# Substitutions in a minibinder against a CN hydrolase domain protein

The starting design is an 82-residue helical minibinder that rests its first two helices against a CN hydrolase domain-containing protein from a Candidatus Bathyarchaeota archaeon.

Target: MGVGFITYAAMTPEFQVMSRPERAAAMERLKGQAAEHDVHMLMWGHPYGVNENLIIVYESGKGVENYNNMVLDDQNVYVDSRTTVAVLEY

Starting design: DEERRRRRAREVLRMNIELAVYIYEREAPEDEERAREAFDELREIIRNFVKKSDDPELEELLDEFEEAVAENGIDLRLFLAQ

Predicted structure:
Amino acid sequence: MGVGFITYAAMTPEFQVMSRPERAAAMERLKGQAAEHDVHMLMWGHPYGVNENLIIVYESGKGVENYNNMVLDDQNVYVDSRTTVAVLEY
Amino acid sequence: DEERRRRRAREVLRMNIELAVYIYEREAPEDEERAREAFDELREIIRNFVKKSDDPELEELLDEFEEAVAENGIDLRLFLAQ
């Protein structure tokens, strides 16, 4: 089963004050952490028109449990997230 | 930090519960028995997640969820409204 996770989140104050290159490096580290759980970050960005200021799109072929395990990892990019599960078409 | 992790974990718990209800509602018209099995599989995933979280607040929420299921079956509208 291919499972997509669309996460809207609030950036931590520490992440918000980073320069663009620093944010890109932090997101590559987060992507690497996710990949250890077989969860693959496809893209991320800064949405408008909603309360959250970060969006991350993840995909796992192994299902929601891998995503759940990944969430328990320590990280300092975002807090206050909401995630929708979807089948991704691309 | 631990408080930020716990907040993320609580949101993920809610997402898992909503997913379990959604999958049941989508599949039950075609095959209610299979839909119930899928719901129960997600309940086990939820239990494992709460155990791994090591968070007493999540354990309380899981207890409330399990009580709601026992009382109401898969109609969890009041539980999810929290």
């Amino acid at each position: 089963m291919g499972v997509g996770f669309i996460t809207y989140a609030a950036m931590t104050p520490e992440f918000q004050v980073m320069s663009r290159p620093e944010r890109a490096a932090a997101m590559e580290r987060l992507k690497g952490q996710a990949a250890e759980h077989d969860v693959h970050m496809l893209m991320w960005g800064h949405p408008y028109g909603v309360n959250e200021n970060l969006i991350i799109v993840y995909e796992s072929g192994k299902g929601v449990e891998n995503y759940n395990n990944m969430v328990l990892d320590d990280q300092n990019v975002y807090v206050d997230s909401r995630t929708t599960v979807a089948v991704l078409e691309y | 930090d631990e408080e930020r992790r716990r907040r993320r974990a609580r949101e993920v718990l809610r997402m898992n519960i909503e997913l379990a209800v959604y999958i049941y509602e989508r599949e039950a018209p075609e095959d209610e028995e299979r839909a119930r099995e899928a719901f129960d599989e997600l309940r086990e995933i939820i239990r494992n997640f709460v155990k791994k979280s090591d968070d007493p607040e999540l354990e309380e929420l899981l207890d409330e969820f399990e009580e709601a299921v026992a009382e109401n079956g898969i109609d969890l509208r009041l539980f999810l409204a929290q």

Binder helix 1 lies along the target helix carrying Val64 to Leu72 and the strand running from Tyr78 to Val85. Binder helix 2 meets that same target helix through Ile45, Phe49 and Lys52.

All structures and outcomes here come from evaluating computer-built complexes, not from measurements. Each step modifies the parent sequence, meaning the best design so far, and is compared with it. Substitutions are always in the binder, and target residues are labelled as such.

## Step 1: E11N and I17M

Glu11 leans on target Ser81, while Ile17 has no lasting contact. The pair is predicted to be neutral, and the parent stays. Asn11 adds hydrogen bonds to target Asp80 and the Ser81 backbone, with no evident net benefit, and Met17 remains off the interface.

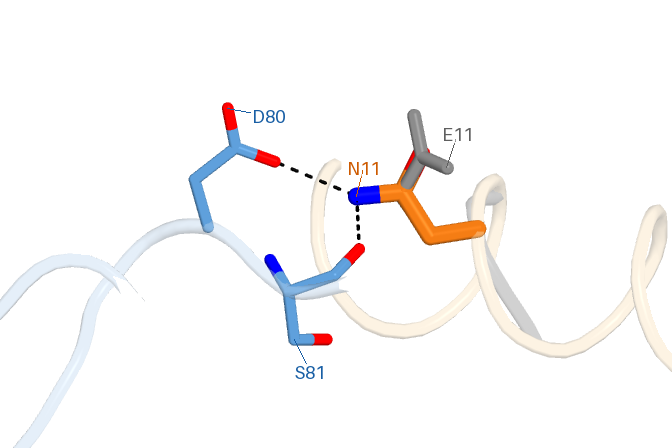
E11N near target Asp80 and Ser81, with the old side chain gray, the new one orange and target residues blue. Here and below, any dashes link polar atoms that lie close in one sampled model; the text counts only contacts that most of the models share.

## Step 2: N16F and S53T

Asn16 hydrogen-bonds to target Asn68, and Ser53 grazes target Leu72. Predicted affinity falls sharply, so both substitutions are dropped. The variant has no reliably modelled binding mode. A bulky ring replacing a small polar partner is a plausible cause, though S53T may contribute.

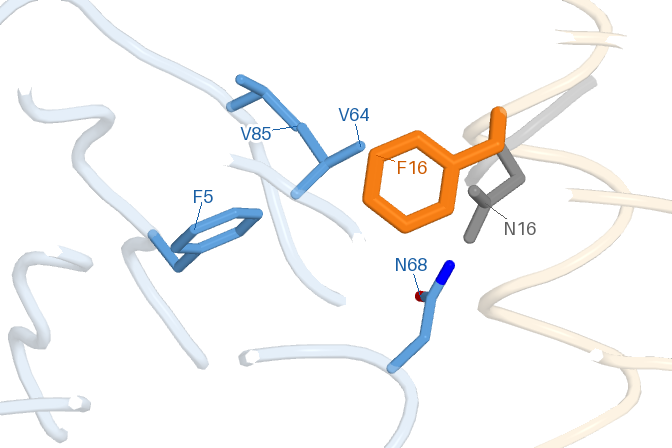
N16F with target Phe5, Val64, Asn68 and Val85.

## Step 3: R8Q and E11F

Arg8 hydrogen-bonds to the backbone of target Val71 and Asp73 and lies against Gln75 and Tyr78. Glu11 touches target Ser81. Predicted binding is reduced, and the parent is kept. Gln8 retains only target Tyr78, while Phe11 still rests on target Ser81. Glutamine probably cannot match arginine's reach to the backbone carbonyls, but the two effects are not separated.

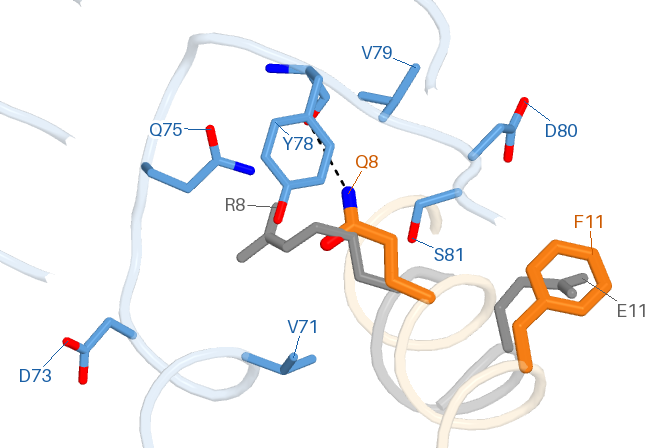
R8Q and E11F beside target Val71, Asp73, Gln75 and Tyr78 to Ser81.

## Step 4: M15A and A70E

Met15 nestles among target Val64, Tyr67, Thr83 and Val85, whereas Ala70 in helix 3 makes no persistent contact. The predicted effect is strongly negative, and neither is retained. No dependable complex emerges. Alanine would leave a largely hydrophobic pocket unfilled, although Glu70 could also disturb the binder itself.

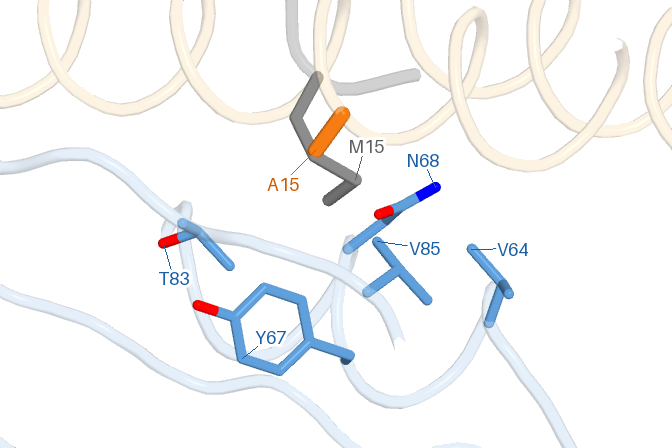
M15A with target Val64, Tyr67, Asn68, Thr83 and Val85.

## Step 5: N48R

Asn48 in helix 2 only just reaches target Glu65. Predicted affinity rises, and N48R enters the parent sequence. Arg48 forms a salt bridge with that glutamate, and binder Met15 picks up target Phe5. Greater length and a complementary charge likely turn a marginal contact into a useful one.

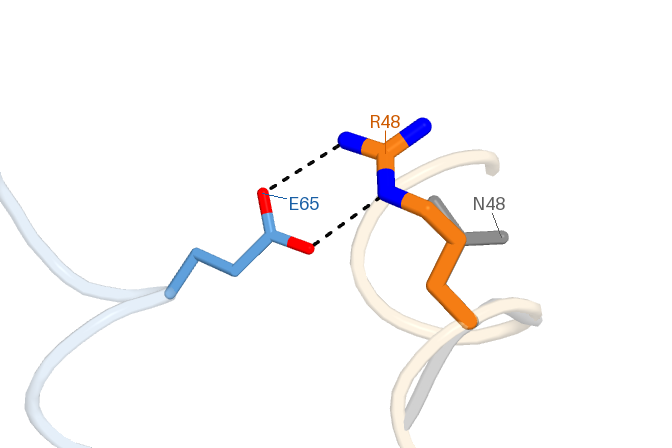
N48R next to target Glu65.

## Step 6: R7Y and M15F

Arg7 forms a salt bridge with target Asp80, and Met15 fills the pocket between the target's helix and sheet. Predicted affinity decreases, leaving the parent as it is. Tyr7 merely brushes target Val79, while Phe15 touches the same residues methionine did. The lost charge pair is the more visible explanation, but a rigid ring may also fit less well.

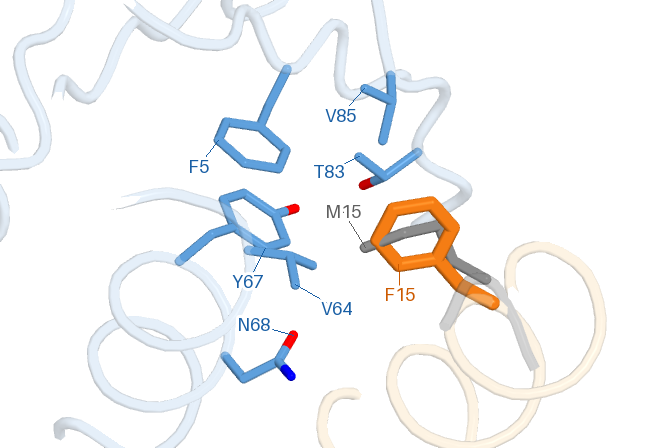
M15F among target Phe5, Val64, Tyr67, Asn68, Thr83 and Val85.

## Step 7: E11D and E59A

Glu11 sits against target Ser81, and Glu59 in helix 3 has no regular target partner. The pair is predicted to be beneficial, and both carry forward. Asp11 hydrogen-bonds to the target Ser81 backbone, despite lying near the like-charged Asp80. Binder Arg7 and Arg8 both gain target Val79. A shorter side chain may let helix 1 settle against the strand, though Ala59 could share the credit.

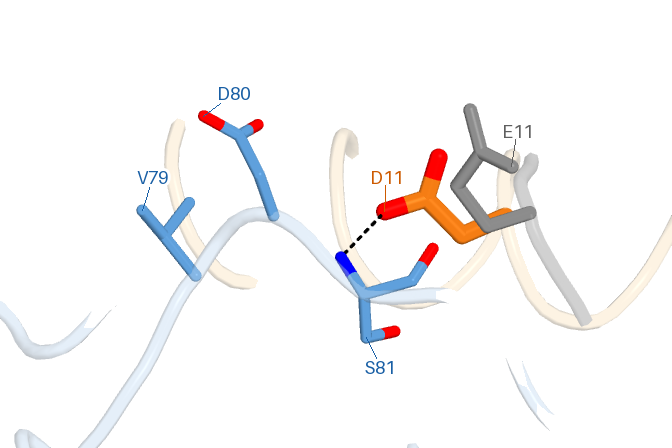
E11D beside target Val79, Asp80 and Ser81.

## Step 8: L19K and R48G

Leu19 contacts target Val85, and Arg48 pairs with target Glu65. Predicted binding is greatly reduced, so the parent stands. Lys19 still reaches target Val85, but Gly48 loses the salt bridge, and binder Met15 leaves target Val64. Glycine also tends to destabilize helices, and lysine brings charge to a nonpolar patch, so both may be costly.

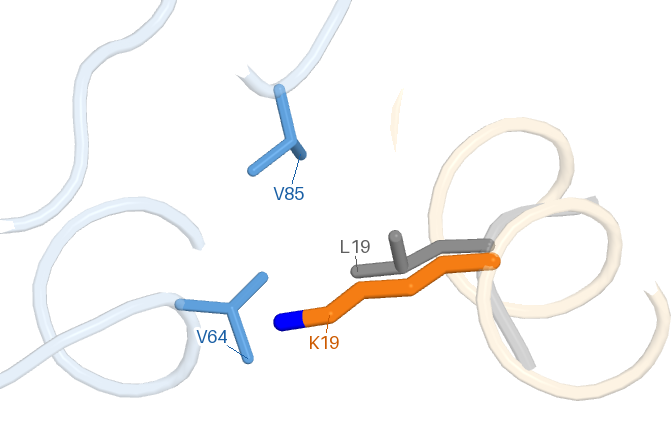
L19K near target Val64 and Val85.

## Step 9: S53H

Ser53 makes only glancing contact with target Leu72. Predicted affinity drops steeply, and serine stays. His53 does press against that leucine, but binder Arg7 and Arg8 lose target Val79, and Arg8 trades its backbone hydrogen bond at target Tyr78 for one at Val71. The larger ring may nudge the binder away from the strand.

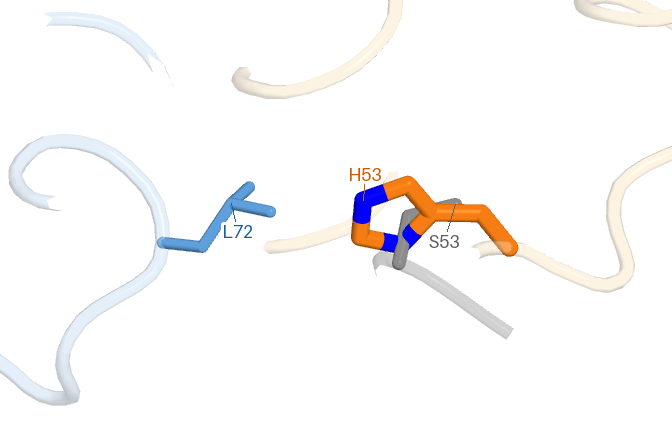
S53H next to target Leu72.

## Step 10: R4T

Arg4 touches target Thr12 and Val79, hydrogen-bonds to Asn76 and forms a salt bridge with Glu14. The predicted effect is negative, and the substitution is discarded. Thr4 keeps only target Val79, which binder Arg7 and Arg8 no longer touch. Threonine may be too small to cover this edge, and its branched side chain is less suited to a helix.

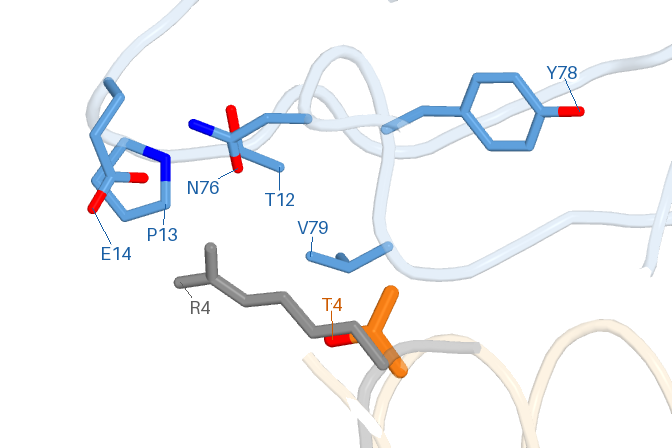
R4T with target Thr12, Pro13, Glu14, Asn76, Tyr78 and Val79.

## Step 11: A9L and L42Q

Ala9 is just within reach of target Val71 and Leu72, and Leu42 skims target Val64. Predicted binding is improved, making this the new parent. Leu9 packs against both of its nonpolar neighbours, while Gln42 remains marginal. Binder Asp11 gains target Arg82 and the Thr83 backbone, although Arg4 gives up target Thr12 and Asn76. Better hydrophobic coverage by Leu9 is the likely reason, but it is not tested alone.

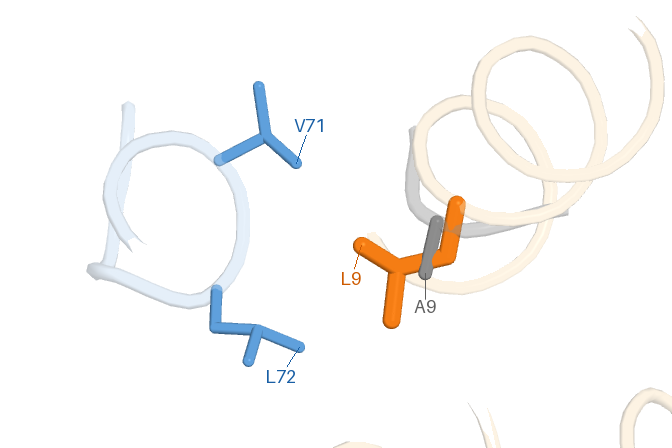
A9L beside target Val71 and Leu72.

## Step 12: N16T

Asn16 makes its hydrogen bond to target Asn68. This substitution is predicted to be highly deleterious and is not kept. Thr16 preserves that bond and adds contact with target Val64. However, binder Met15 loses target Val64, Arg8 loses the target Asp73 backbone, and Arg4 loses its salt bridge. Shape seems to matter here as well as hydrogen bonding, perhaps because threonine displaces helix 1.

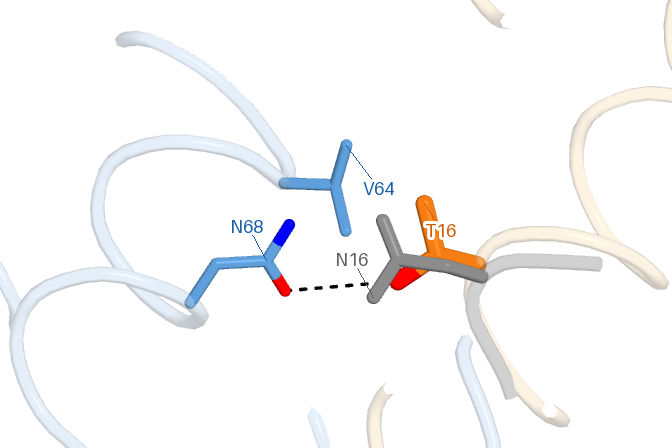
N16T near target Val64 and Asn68.

## Step 13: R14Q and L19E

In the current parent, Arg14 hydrogen-bonds to the target Thr83 backbone and Leu19 rests on target Val64. Predicted affinity falls, and both are set aside. Gln14 no longer holds the strand, and Glu19 puts a carboxylate against the valine. Either the missing bond or the misplaced charge could account for the decline.

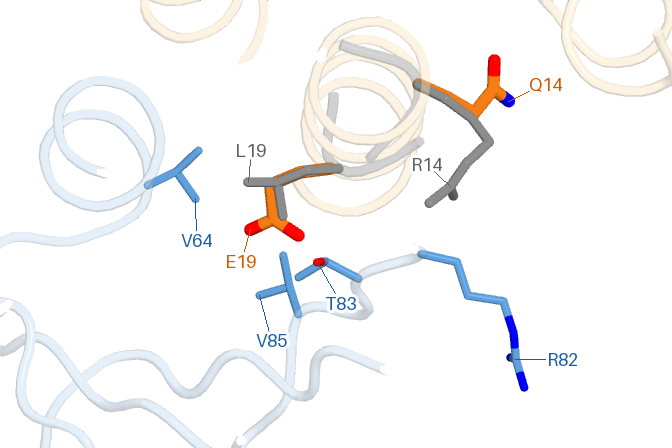
R14Q and L19E with target Val64, Arg82, Thr83 and Val85.

## Step 14: V12A and R48N

Val12 lies against target Val71, and Arg48 bridges to target Glu65. Predicted affinity decreases, so the parent continues. Ala12 and Asn48 hardly reach those partners, and binder Met15 and Ile45 both lose target Val64. Undoing N48R probably costs something, given step 5, and the smaller Ala12 may add to it.

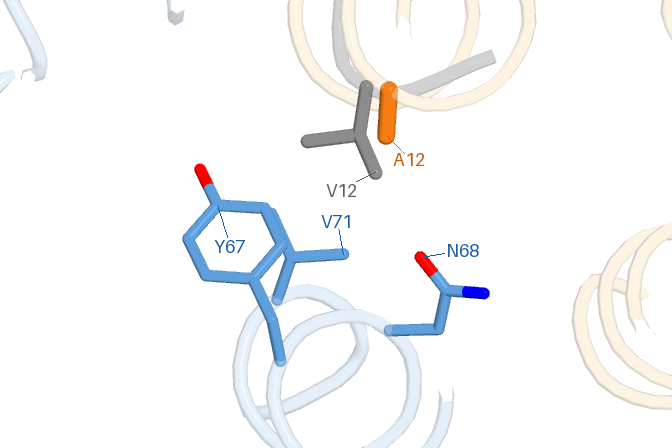
V12A with target Tyr67, Asn68 and Val71.

## Step 15: R4Y

Arg4 now pairs with target Glu14 and touches target Val79. Predicted binding is essentially unchanged, and arginine is retained. Tyr4 keeps the valine contact without the salt bridge, suggesting that this charge pair is dispensable. A large side chain may serve where threonine did not, though the two were tried in different parents.

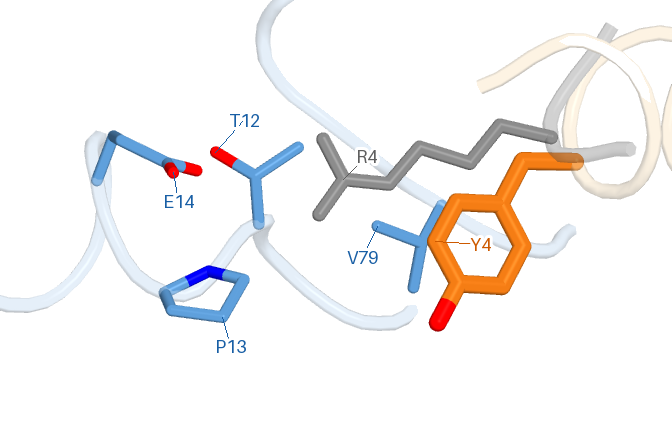
R4Y beside target Thr12, Pro13, Glu14 and Val79.

## Step 16: D11N and V12A

Asp11 hydrogen-bonds to target Ser81 and Thr83 and contacts Arg82, while Val12 meets target Val71. The predicted effect is negative, and neither carries forward. Asn11 holds only target Ser81, Ala12 scarcely touches target Val71, and binder Arg14 loses its backbone bond. Weaker strand bonding and thinner packing are both plausible causes.

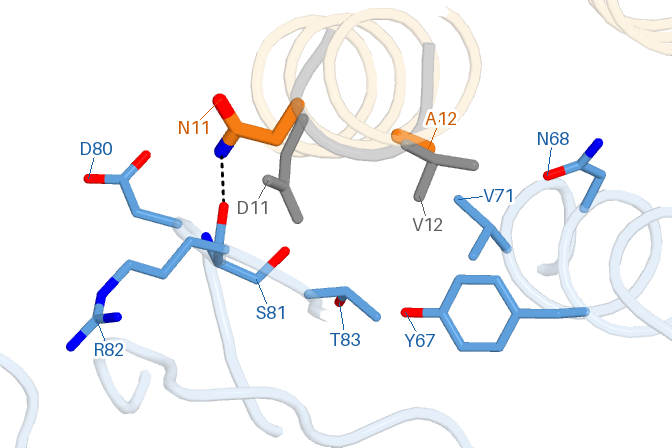
D11N and V12A with target Tyr67, Asn68, Val71 and Asp80 to Thr83.

## Step 17: R5I

Arg5 has only a faint contact with target Leu72. Predicted binding is reduced, and the parent is unchanged. Ile5 grazes target Val79 instead, binder Arg4 loses its salt bridge, and Leu9 loses target Val71. The contacts at position 5 itself do little to explain this result.

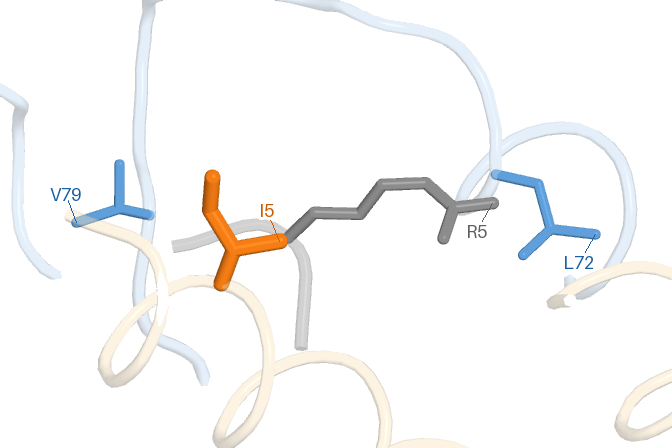
R5I near target Leu72 and Val79.

## Step 18: N16S and F49L

Asn16 bonds to target Asn68, and Phe49 covers target Asn68, Val71 and Leu72. Predicted affinity decreases dramatically, so both are rejected. The binder's placement becomes too uncertain to read contacts from. Shrinking both side chains around target Asn68 may remove central support, with each one's share unknown.

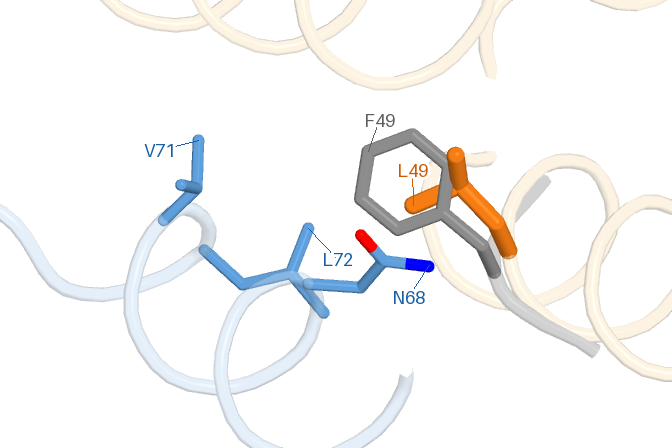
F49L with target Asn68, Val71 and Leu72.

## Step 19: D11N and L19F

Asp11 engages target Ser81, Arg82 and Thr83, and Leu19 touches target Val64. The combination is predicted to be deleterious, and the parent remains. Phe19 spreads onto target Val3 and Val85, but Asn11 loses target Ser81, and binder Arg8 loses the target Asp73 backbone. Asparagine may accept the strand's hydrogen bonds less well than aspartate here, or the ring may shift the helix.

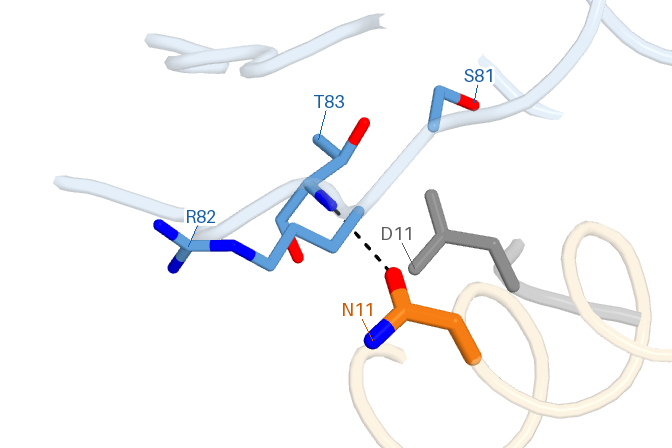
D11N beside target Ser81, Arg82 and Thr83.

## The best design

The best design is the one from step 11, carrying A9L, E11D, L42Q, N48R and E59A. Its predicted affinity is far above that of the start, and its interface is modelled with confidence.

Final sequence: DEERRRRRLRDVLRMNIELAVYIYEREAPEDEERAREAFDEQREIIRRFVKKSDDPELAELLDEFEEAVAENGIDLRLFLAQ

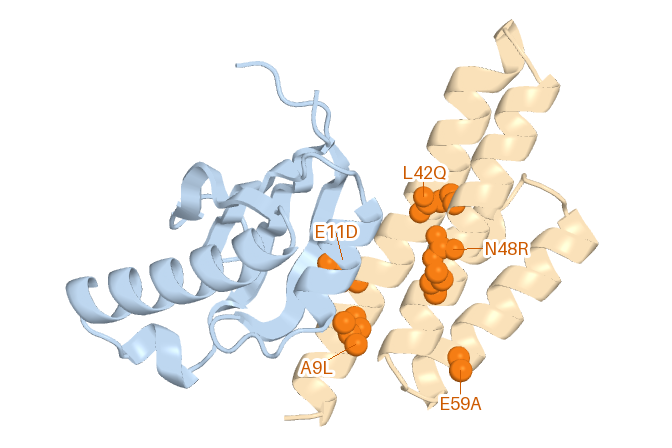
The final complex, with the target pale blue, the binder pale orange and side chains that differ from the start as orange spheres.

## What this target wants

The predictions favor a hydrophobic centre: binder Met15 in the pocket lined by target Phe5, Val64, Tyr67, Thr83 and Val85, with Leu19 and Ile45 on target Val64. Binder Leu9, Val12 and Phe49 cover the target Val71 and Leu72 patch. Within this centre they favor asparagine at binder position 16, facing target Asn68, since even threonine fares far worse.

Around it, they favor well-placed polar groups. Binder Arg48 pairs with target Glu65, the clearest isolated gain, and Arg7 with target Asp80. Binder Arg8 and Arg14 reach the target backbone, while a short Asp11 bonds to the strand. Position 4 tolerates tyrosine as well as arginine.

The predictions argue against histidine at binder position 53, threonine at 4 or 16, and isoleucine at 5. With less certainty, because these changes came in pairs, they also disfavor shrinking the central hydrophobic side chains, placing charge at 19 and removing the contacting arginines at 7, 8, 14 or 48.